# Antibody Fv design against a Bacillales DUF1871 domain-containing protein

Target sequence: MDTIEINHFAADLLERWDPFDQGPGAYETEIADVIAALHEAAHPSELAERIRLIYEHSYEFWIPHEVCMDISYKLIALKYGAGSPL

Starting Fv, with the heavy chain (HC) and light chain (LC) each numbered sequentially: VH: EVQLVQSGAEVKKPGASVKVSCKASGYTFTSRALHWVRQAPGQGLEWIGGINPGKGFIKYRQKFQGRVTMTADTSTSTVYMELSSLRSEDTAVYYCARNLRIKSGGDLVLSGFVWGQGTLVTVSS VL: DVQVTQSPSSLSASVGDRVTITCRSSQSLHSSDIYRYLSWYLHKPGKAPQLLIYELSKRFSGVPDRFSGSGSGTDFTLTISSLQPEDFATYYCMQASFQPVTFGQGTKVEIK

This is the structural model for those sequences.
């Protein structure tokens, strides 16, 4: 996948991810920051830390690390799911 | 200077409700969440829940779900915590607390609280 | 919920003593290589709790260097290298690695 496709699928995935039960459209700024972090991160644990910091900064409630790890695996898979052509 | 000023001590009977206020100053009220923590006599500190007035987000610790209500009044920069169906075990000092953001490795991390002075709530027959 | 349990519940000490307080969590707070959400507070009656140590071992602004924190896994310590008159208080550890945030039951440090 190219960068535009990665960003599109990542935004779609993150719009469905609602860790604070806020409903649709609540996390536009956070999603943008997570997508930027996705392109910097090499593996899920690194991205999970960034996601935790981004959402905790916005809401000022602690979010469990394992919840952030779950979404991080899915996002990293988008980045590395563009494997060799068949 | 950040200040959190709480309402005065309360004495209540079992089964009643109490509403504690916390007036915030020294920062943009809607930019930060406020939390409530209590300490019963001879016990440790216990997180009750919190409210983010700017996000309209409220979360309660499961133990208090159904008995606690938190509200905010942005016109007075005040949050309220109401605890209903009071029992003697609810006797405690109740603190409001705002998150403290601490710079760590280029990040701003939620590493602690700025606290109000506390409000003693006594529940006795 | 992740429990944090302090020991001792109380201790008596003299000015100048070395004091060590332990905090044990029911689960490892280390979810990667960081203990970002372990902290220690000092609390005196009639006062708000005061942050001493954040991120396991970092002193908060204005905290004297006689206070230090350490630990790993489930076992954490606060050390006061030379107790001063103003250090007689109750001390709490706090974890925010897991929800809900939890505090130790406290350790009261009293004058001998």
């Amino acid at each position: 996948m190219d960068t535009i496709e990665i960003n599109h699928f990542a935004a779609d995935l993150l719009e469905r991810w609602d860790p604070f039960d806020q409903g649709p459209g609540a996390y536009e700024t956070e999603i943008a920051d997570v997508i930027a972090a996705l392109h910097e991160a090499a593996h899920p644990s690194e991205l999970a830390e960034r996601i935790r910091l981004i959402y905790e900064h916005s809401y000022e409630f602690w979010i469990p690390h394992e919840v952030c790890m779950d979404i991080s695996y899915k996002l990293i898979a988008l980045k590395y799911g563009a494997g060799s052509p068949l | 200077e950040v200040q959190l000023v709480q309402s005065g001590a309360e004495v209540k009977k079992p089964g009643a409700s109490v509403k504690v206020s916390c007036k915030a100053s020294g920062y943009t009220f809607t930019s930060r969440a406020l939390h409530w923590v209590r300490q019963a006599p001879g016990q440790g500190l216990e997180w009750i829940g919190g409210i983010n007035p700017g996000k309209g987000f409220i979360k309660y610790r499961q133990k208090f779900q159904g008995r606690v209500t938190m509200t905010a009044d942005t016109s007075t920069s005040t949050v309220y915590m109401e605890l209903s169906s009071l029992r003697s075990e609810d006797t405690a000092v109740y603190y409001c607390a705002r998150n403290l953001r601490i710079k760590s490795g280029g990040d701003l991390v939620l590493s602690g609280f700025v606290w109000g002075q506390g409000t003693l709530v006594t529940v006795s027959s | 919920d992740v429990q944090v349990t302090q020991s001792p519940s109380s201790l008596s000490a003299s000015v100048g003593d070395r004091v060590t307080i332990t905090c044990r969590s029911s689960q490892s707070l280390h979810s990667s290589d960081i203990y970002r959400y372990l902290s220690w507070y000092l609390h005196k009656p009639g006062k708000a709790p005061q942050l001493l140590i954040y991120e396991l071992s970092k002193r908060f602004s204005g905290v004297p260097d006689r206070f230090s924190g350490s630990g790993s896994g489930t076992d954490f310590t606060l050390t006061i290298s030379s107790l001063q008159p103003e250090d007689f208080a109750t001390y709490y550890c706090m974890q925010a690695s897991f929800q809900p945030v939890t505090f130790g039951q406290g350790t009261k440090v009293e004058i001998k």

All structures and outcomes described here were predicted by a structural model and have not been verified by measurement.

## CDR-H2 and the light-chain loops

The first variant, HC F57Y with LC R36I, was predicted to be beneficial and became the incumbent. HC Tyr57 lay against target Phe20, Tyr59 and Phe61, just as the phenylalanine had. LC Arg36 had formed a salt bridge with target Glu49 and touched target Leu53, whereas isoleucine found no steady partner. Two LC backbone hydrogen bonds to target Arg52 also disappeared, so the contacts did not explain the gain.

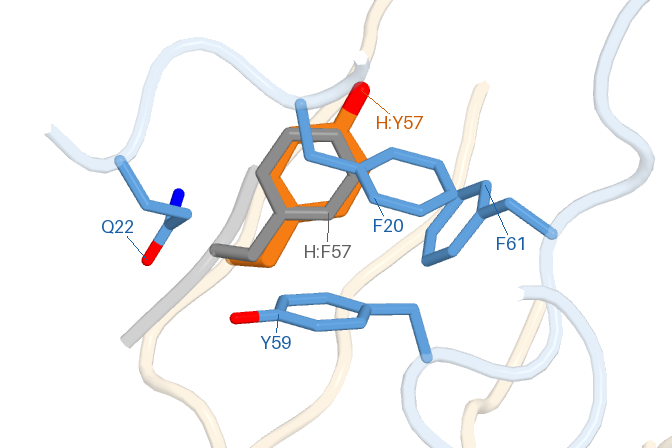
HC F57Y, with the old side chain in gray, the new one in orange, and target Phe20, Gln22, Tyr59 and Phe61 in blue. The close-ups each come from a single predicted structure, whose polar contacts are dashed; some don't hold up in repeat predictions, and the text doesn't count them.

LC S31D/Y37R was predicted to be neutral and was not kept. LC position 31 stayed peripheral. LC Tyr37 had packed against target Arg52, Glu56 and Trp62 and hydrogen-bonded to that glutamate. Arginine made a salt bridge with target Glu56 but brought its positive charge near target Arg52, so attraction and repulsion may have cancelled.

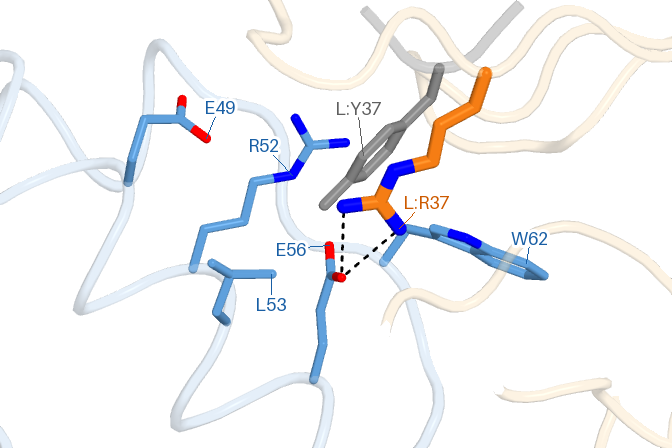
LC Y37R with target Glu49, Arg52, Leu53, Glu56 and Trp62.

LC S32I/P100T, predicted to be beneficial, became the incumbent. LC position 32 exchanged a hydrogen bond to target Glu49 for packing against target His65, and LC Thr100 grazed target Trp62, where proline had made no steady contact. Around target Glu60, HC Asn99 gained two hydrogen bonds while HC Arg32 lost its salt bridge. The benefit may have been indirect and could not be assigned to either mutation.

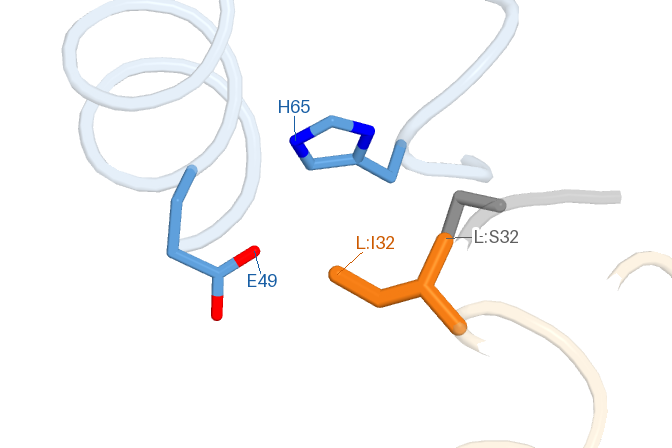
LC S32I with target Glu49 and His65, the old binder superimposed on the new pose.

## CDR-H1 and CDR-H2 around target Tyr59 to Phe61

HC A33Y/G50T/I51T was predicted to be strongly deleterious and was discarded. HC Ala33 had sat against target Glu60 and Phe61, hydrogen-bonding to the glutamate through its backbone. Tyrosine lost that bond and reached target Gln22 and Tyr59, while the threonines made little or no contact. The pose shifted, suggesting that the larger side chains did not all fit.

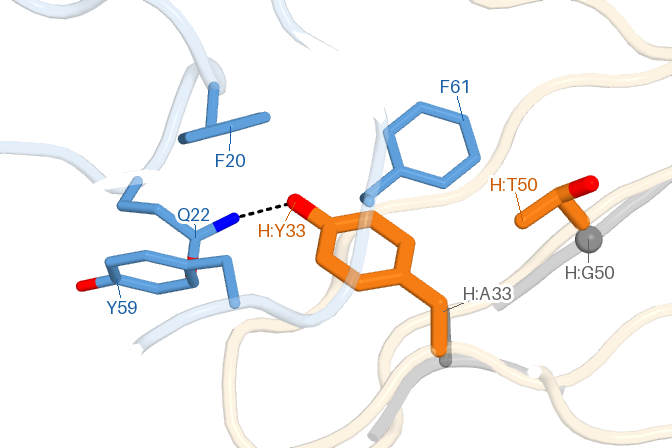
HC A33Y/G50T with target Phe20, Gln22, Tyr59 and Phe61, the old binder superimposed on the new pose.

For HC R32A/Y57L, the predicted effect was strongly deleterious, and the incumbent stood. Alanine gave up most of HC Arg32's packing against target Glu60, and HC Asn99 lost its bond to that side chain. HC Leu57 still met the target's three aromatic rings but not target Gln22, which tyrosine reached in the incumbent. Either a less enclosed glutamate or the loss of a flat ring among aromatics could have been responsible.

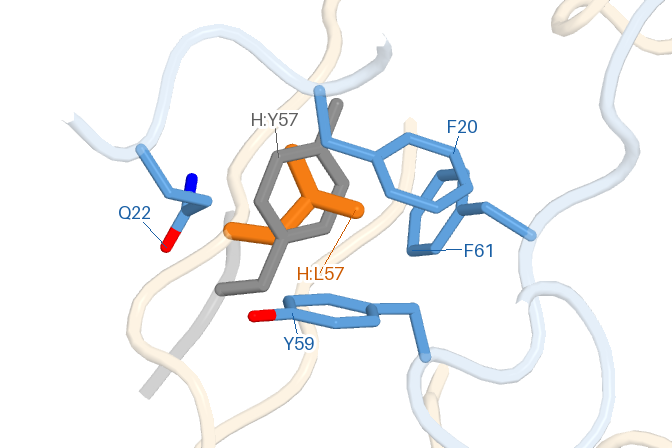
HC Y57L with target Phe20, Gln22, Tyr59 and Phe61.

## Both flanks of target Trp62

HC S31N with LC Y37T/F98V was predicted to be neutral and was set aside. HC position 31 only brushed target Glu60, before and after. LC Thr37 kept contact with target Trp62 but lost tyrosine's hydrogen bonds to target Glu56 and the Ile63 backbone. LC Phe98 had covered target Pro19, Ile63, Pro64 and Val67, a patch that valine scarcely reached. These contacts were apparently dispensable here.

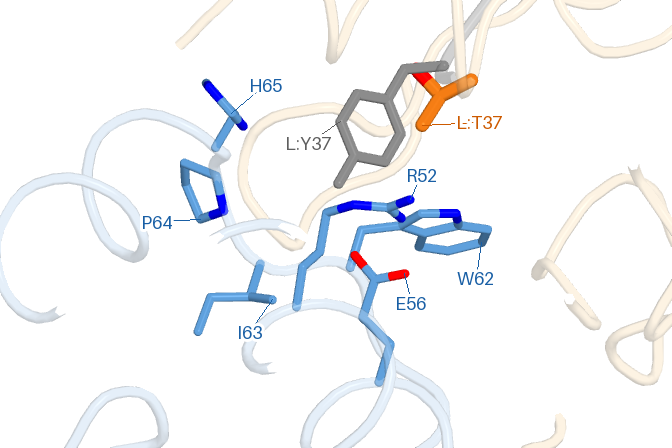
LC Y37T with target Arg52, Glu56 and Trp62 to His65.

LC F98M/V101I was predicted to be neutral, leaving the incumbent in place. Methionine gave up most of the nonpolar patch under LC Phe98, retaining a glancing contact with target Pro64. LC Ile101 rested on target Trp62 as valine had, consistent with a conservative hydrophobic exchange.

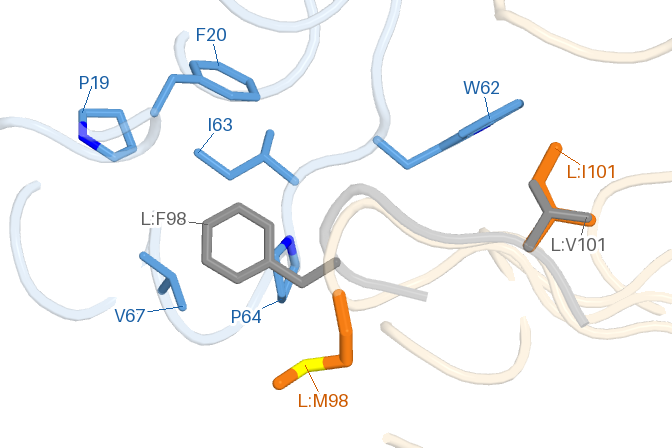
LC F98M/V101I with target Pro19, Phe20, Trp62, Ile63, Pro64 and Val67.

Pairing HC Y57F with LC Y37T was predicted to be neutral, and neither was kept. HC Phe57 lost target Gln22 but preserved the aromatic packing, suggesting that the ring mattered more than its hydroxyl. LC Thr37 again lacked tyrosine's hydrogen bonds and only skimmed target Trp62.

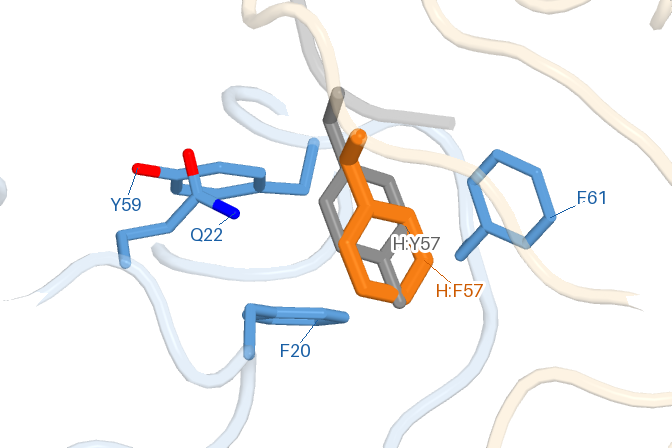
HC Y57F with target Phe20, Gln22, Tyr59 and Phe61.

HC S31N/K55M with LC Y37I was predicted to be strongly deleterious and was dropped. The variant could not be placed reliably on the target, so its contacts were unknown. HC Lys55 had made a salt bridge with target Glu30 and a hydrogen bond to target Ser58, interactions that methionine cannot reproduce. Because HC S31N and the loss of LC Tyr37 had been tolerated before, HC K55M was the likeliest cause, although LC Ile37 could not be excluded.

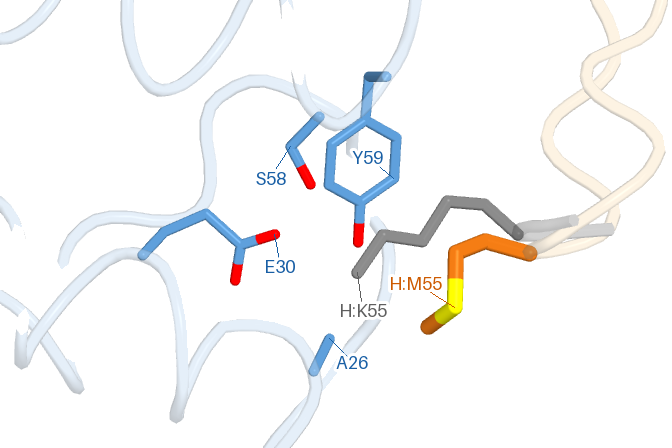
HC K55M with target Ala26, Glu30, Ser58 and Tyr59, the variant superimposed on the earlier design's pose.

## The target's charged helix and the CDR3 loops

HC V109E with LC I36R/Y37R was predicted to be beneficial and became the incumbent. HC Glu109 formed a salt bridge with target Arg52, which valine had hardly touched. LC Arg36 kept isoleucine's packing against target Arg52 and restored the bridge to target Glu49, while LC Arg37 traded tyrosine's hydrogen bonds for a bridge to target Glu56.

Each new charge also lay near a like charge on the target. LC Y37R had earlier appeared in a neutral variant, so the three may have worked as a network, with HC Glu109 offsetting the crowded arginines. None was tested alone.

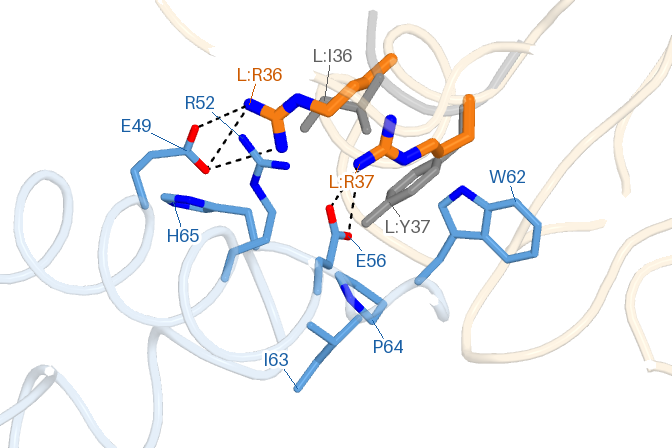
LC I36R/Y37R with target Glu49, Arg52, Glu56 and Trp62 to His65.

The prediction for LC Q99I/V101F was neutral, and the incumbent stayed. LC Ile99 lost glutamine's hydrogen bond to the target Pro19 backbone but added packing against target Phe61, perhaps an even trade. Its main-chain bond to target Trp62 survived, and LC Phe101 took over valine's contact with that tryptophan.

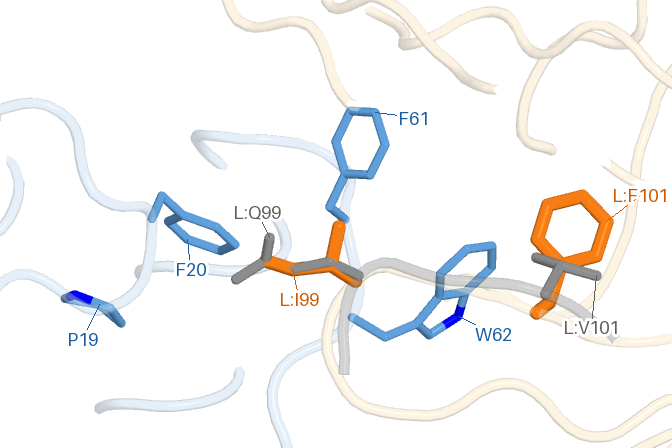
LC Q99I/V101F with target Pro19, Phe20, Phe61 and Trp62.

HC R101N with LC R36E was predicted to be deleterious and was not adopted. HC Arg101 had spanned the target His57 backbone and a salt bridge with target Glu60, whereas the shorter asparagine made only a hydrogen bond to the glutamate. Reversing the charge at LC position 36 removed the bridge to target Glu49 and left no steady contact. Both mutations plausibly weakened the match to the target's acidic residues.

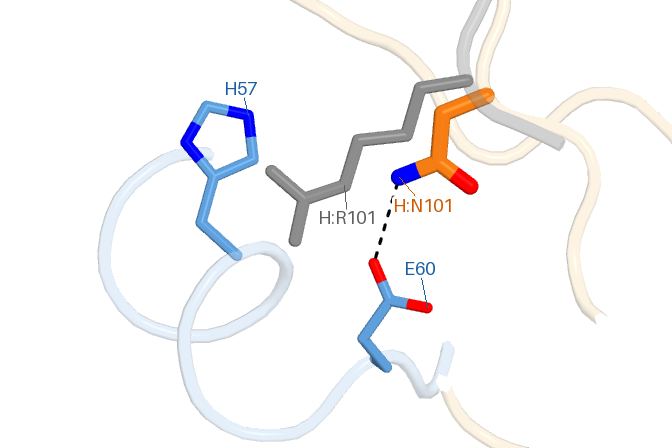
HC R101N with target His57 and Glu60.

## Around target Phe61 and Pro64

HC G50L with LC F98T was predicted to be strongly deleterious and was rejected. Leucine pressed against target Phe61, which glycine had only grazed. HC Ala33 lost its contact with that ring, and HC Asn99 lost both hydrogen bonds to target Glu60. LC Thr98 left the nonpolar patch entirely. Since valine and methionine had largely vacated that patch without penalty, crowding by HC Leu50 seemed the likelier cause.

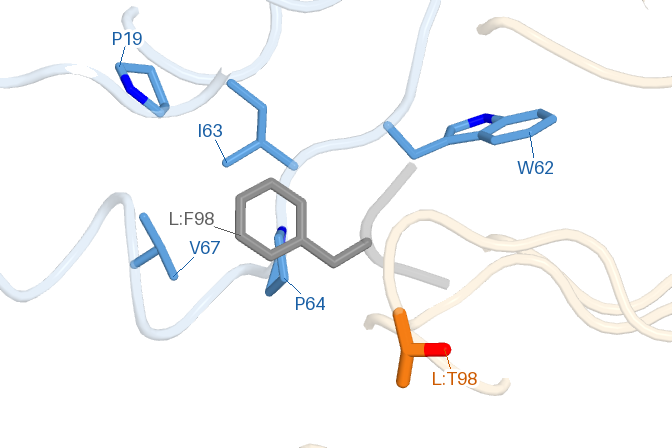
LC F98T with target Pro19, Trp62, Ile63, Pro64 and Val67.

The reversions HC Y57F and LC I32S were together predicted to be neutral and were not carried forward. HC Phe57 kept all of tyrosine's partners, and LC Ser32 lost only a marginal contact with target His65. Neither the hydroxyl nor the isoleucine appeared necessary in this background.

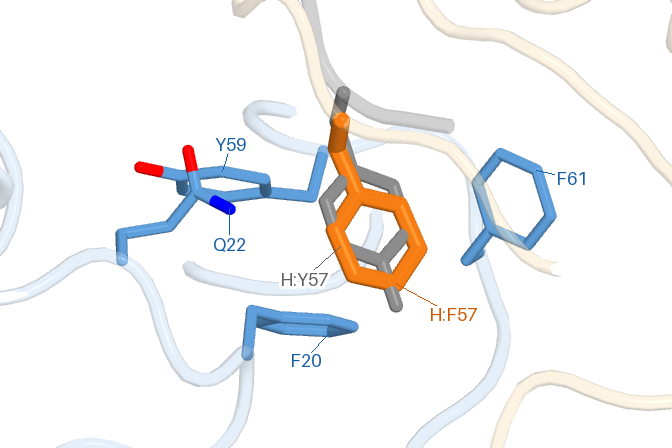
HC Y57F with target Phe20, Gln22, Tyr59 and Phe61.

HC A33V with LC F98Y was predicted to be deleterious, so the incumbent remained. HC Val33 kept alanine's contacts with target Glu60 and Phe61. LC Tyr98 hydrogen-bonded to the target Pro19 backbone but no longer packed against that residue or target Val67, and HC Phe113 lost contact with target Trp62. Added bulk may have disturbed the fit, but the contacts did not single out a cause.

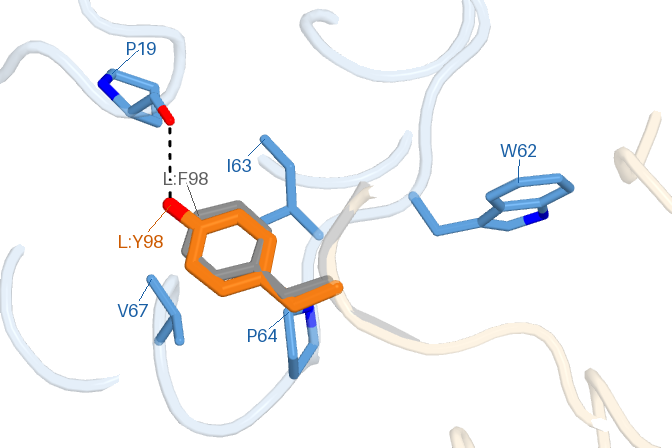
LC F98Y with target Pro19, Trp62, Ile63, Pro64 and Val67.

## CDR-H3 at target Leu53, and CDR-L1

HC D107N with LC S31D was predicted to be neutral and was not retained. HC Asn107 lay against target Leu53 like the similarly shaped aspartate, which had no salt bridge to lose in the incumbent. LC position 31 had no steady partner as either residue.

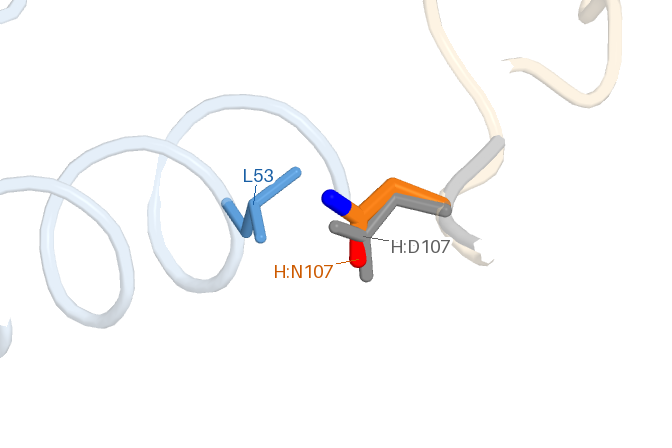
HC D107N with target Leu53.

## The whole interface

The best design carried HC F57Y/V109E and LC S32I/Y37R/P100T, with LC Arg36 restored. Together, these mutations were predicted to be strongly beneficial relative to the start, and the interface was modelled with confidence.

Final Fv: VH: EVQLVQSGAEVKKPGASVKVSCKASGYTFTSRALHWVRQAPGQGLEWIGGINPGKGYIKYRQKFQGRVTMTADTSTSTVYMELSSLRSEDTAVYYCARNLRIKSGGDLELSGFVWGQGTLVTVSS VL: DVQVTQSPSSLSASVGDRVTITCRSSQSLHSIDIYRRLSWYLHKPGKAPQLLIYELSKRFSGVPDRFSGSGSGTDFTLTISSLQPEDFATYYCMQASFQTVTFGQGTKVEIK

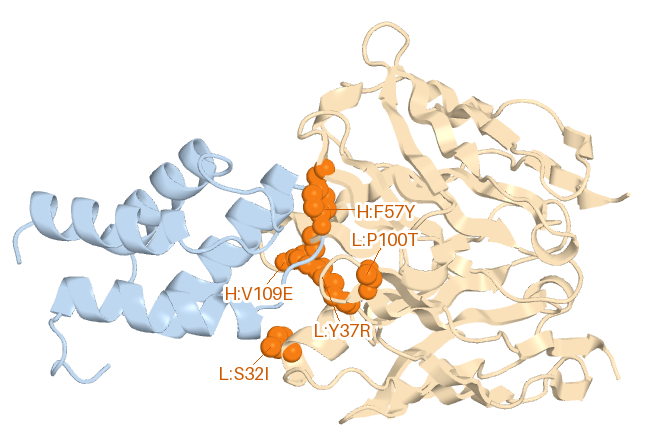
The final complex, with the target in pale blue, the binder in pale orange and the side chains that differ from the start as orange spheres.

The predictions favored a close fit around target Glu60, Phe61 and Trp62. HC Arg32, Asn99, Arg101 and the HC Ala33 backbone surrounded the glutamate, while hydrophobic side chains at HC 110, HC 113 and LC 101 met the tryptophan. Nearby, the favored designs had tyrosine or phenylalanine at HC 57 and a lysine at HC 55 facing target Glu30. Along the target helix, Glu49, Arg52 and Glu56 were best matched by a set of opposite charges: LC Arg36, HC Glu109 and LC Arg37.

LC positions 31, 32, 99 and 101 tolerated substitution, and LC 98 accepted valine or methionine. The changes to avoid, inferred from variants with several mutations each, were enlarging HC Ala33 or Gly50, removing the ring at HC 57, stripping the charge from HC Arg32, Lys55 or Arg101, placing an acid at LC 36, and possibly adding a hydroxyl at LC 98.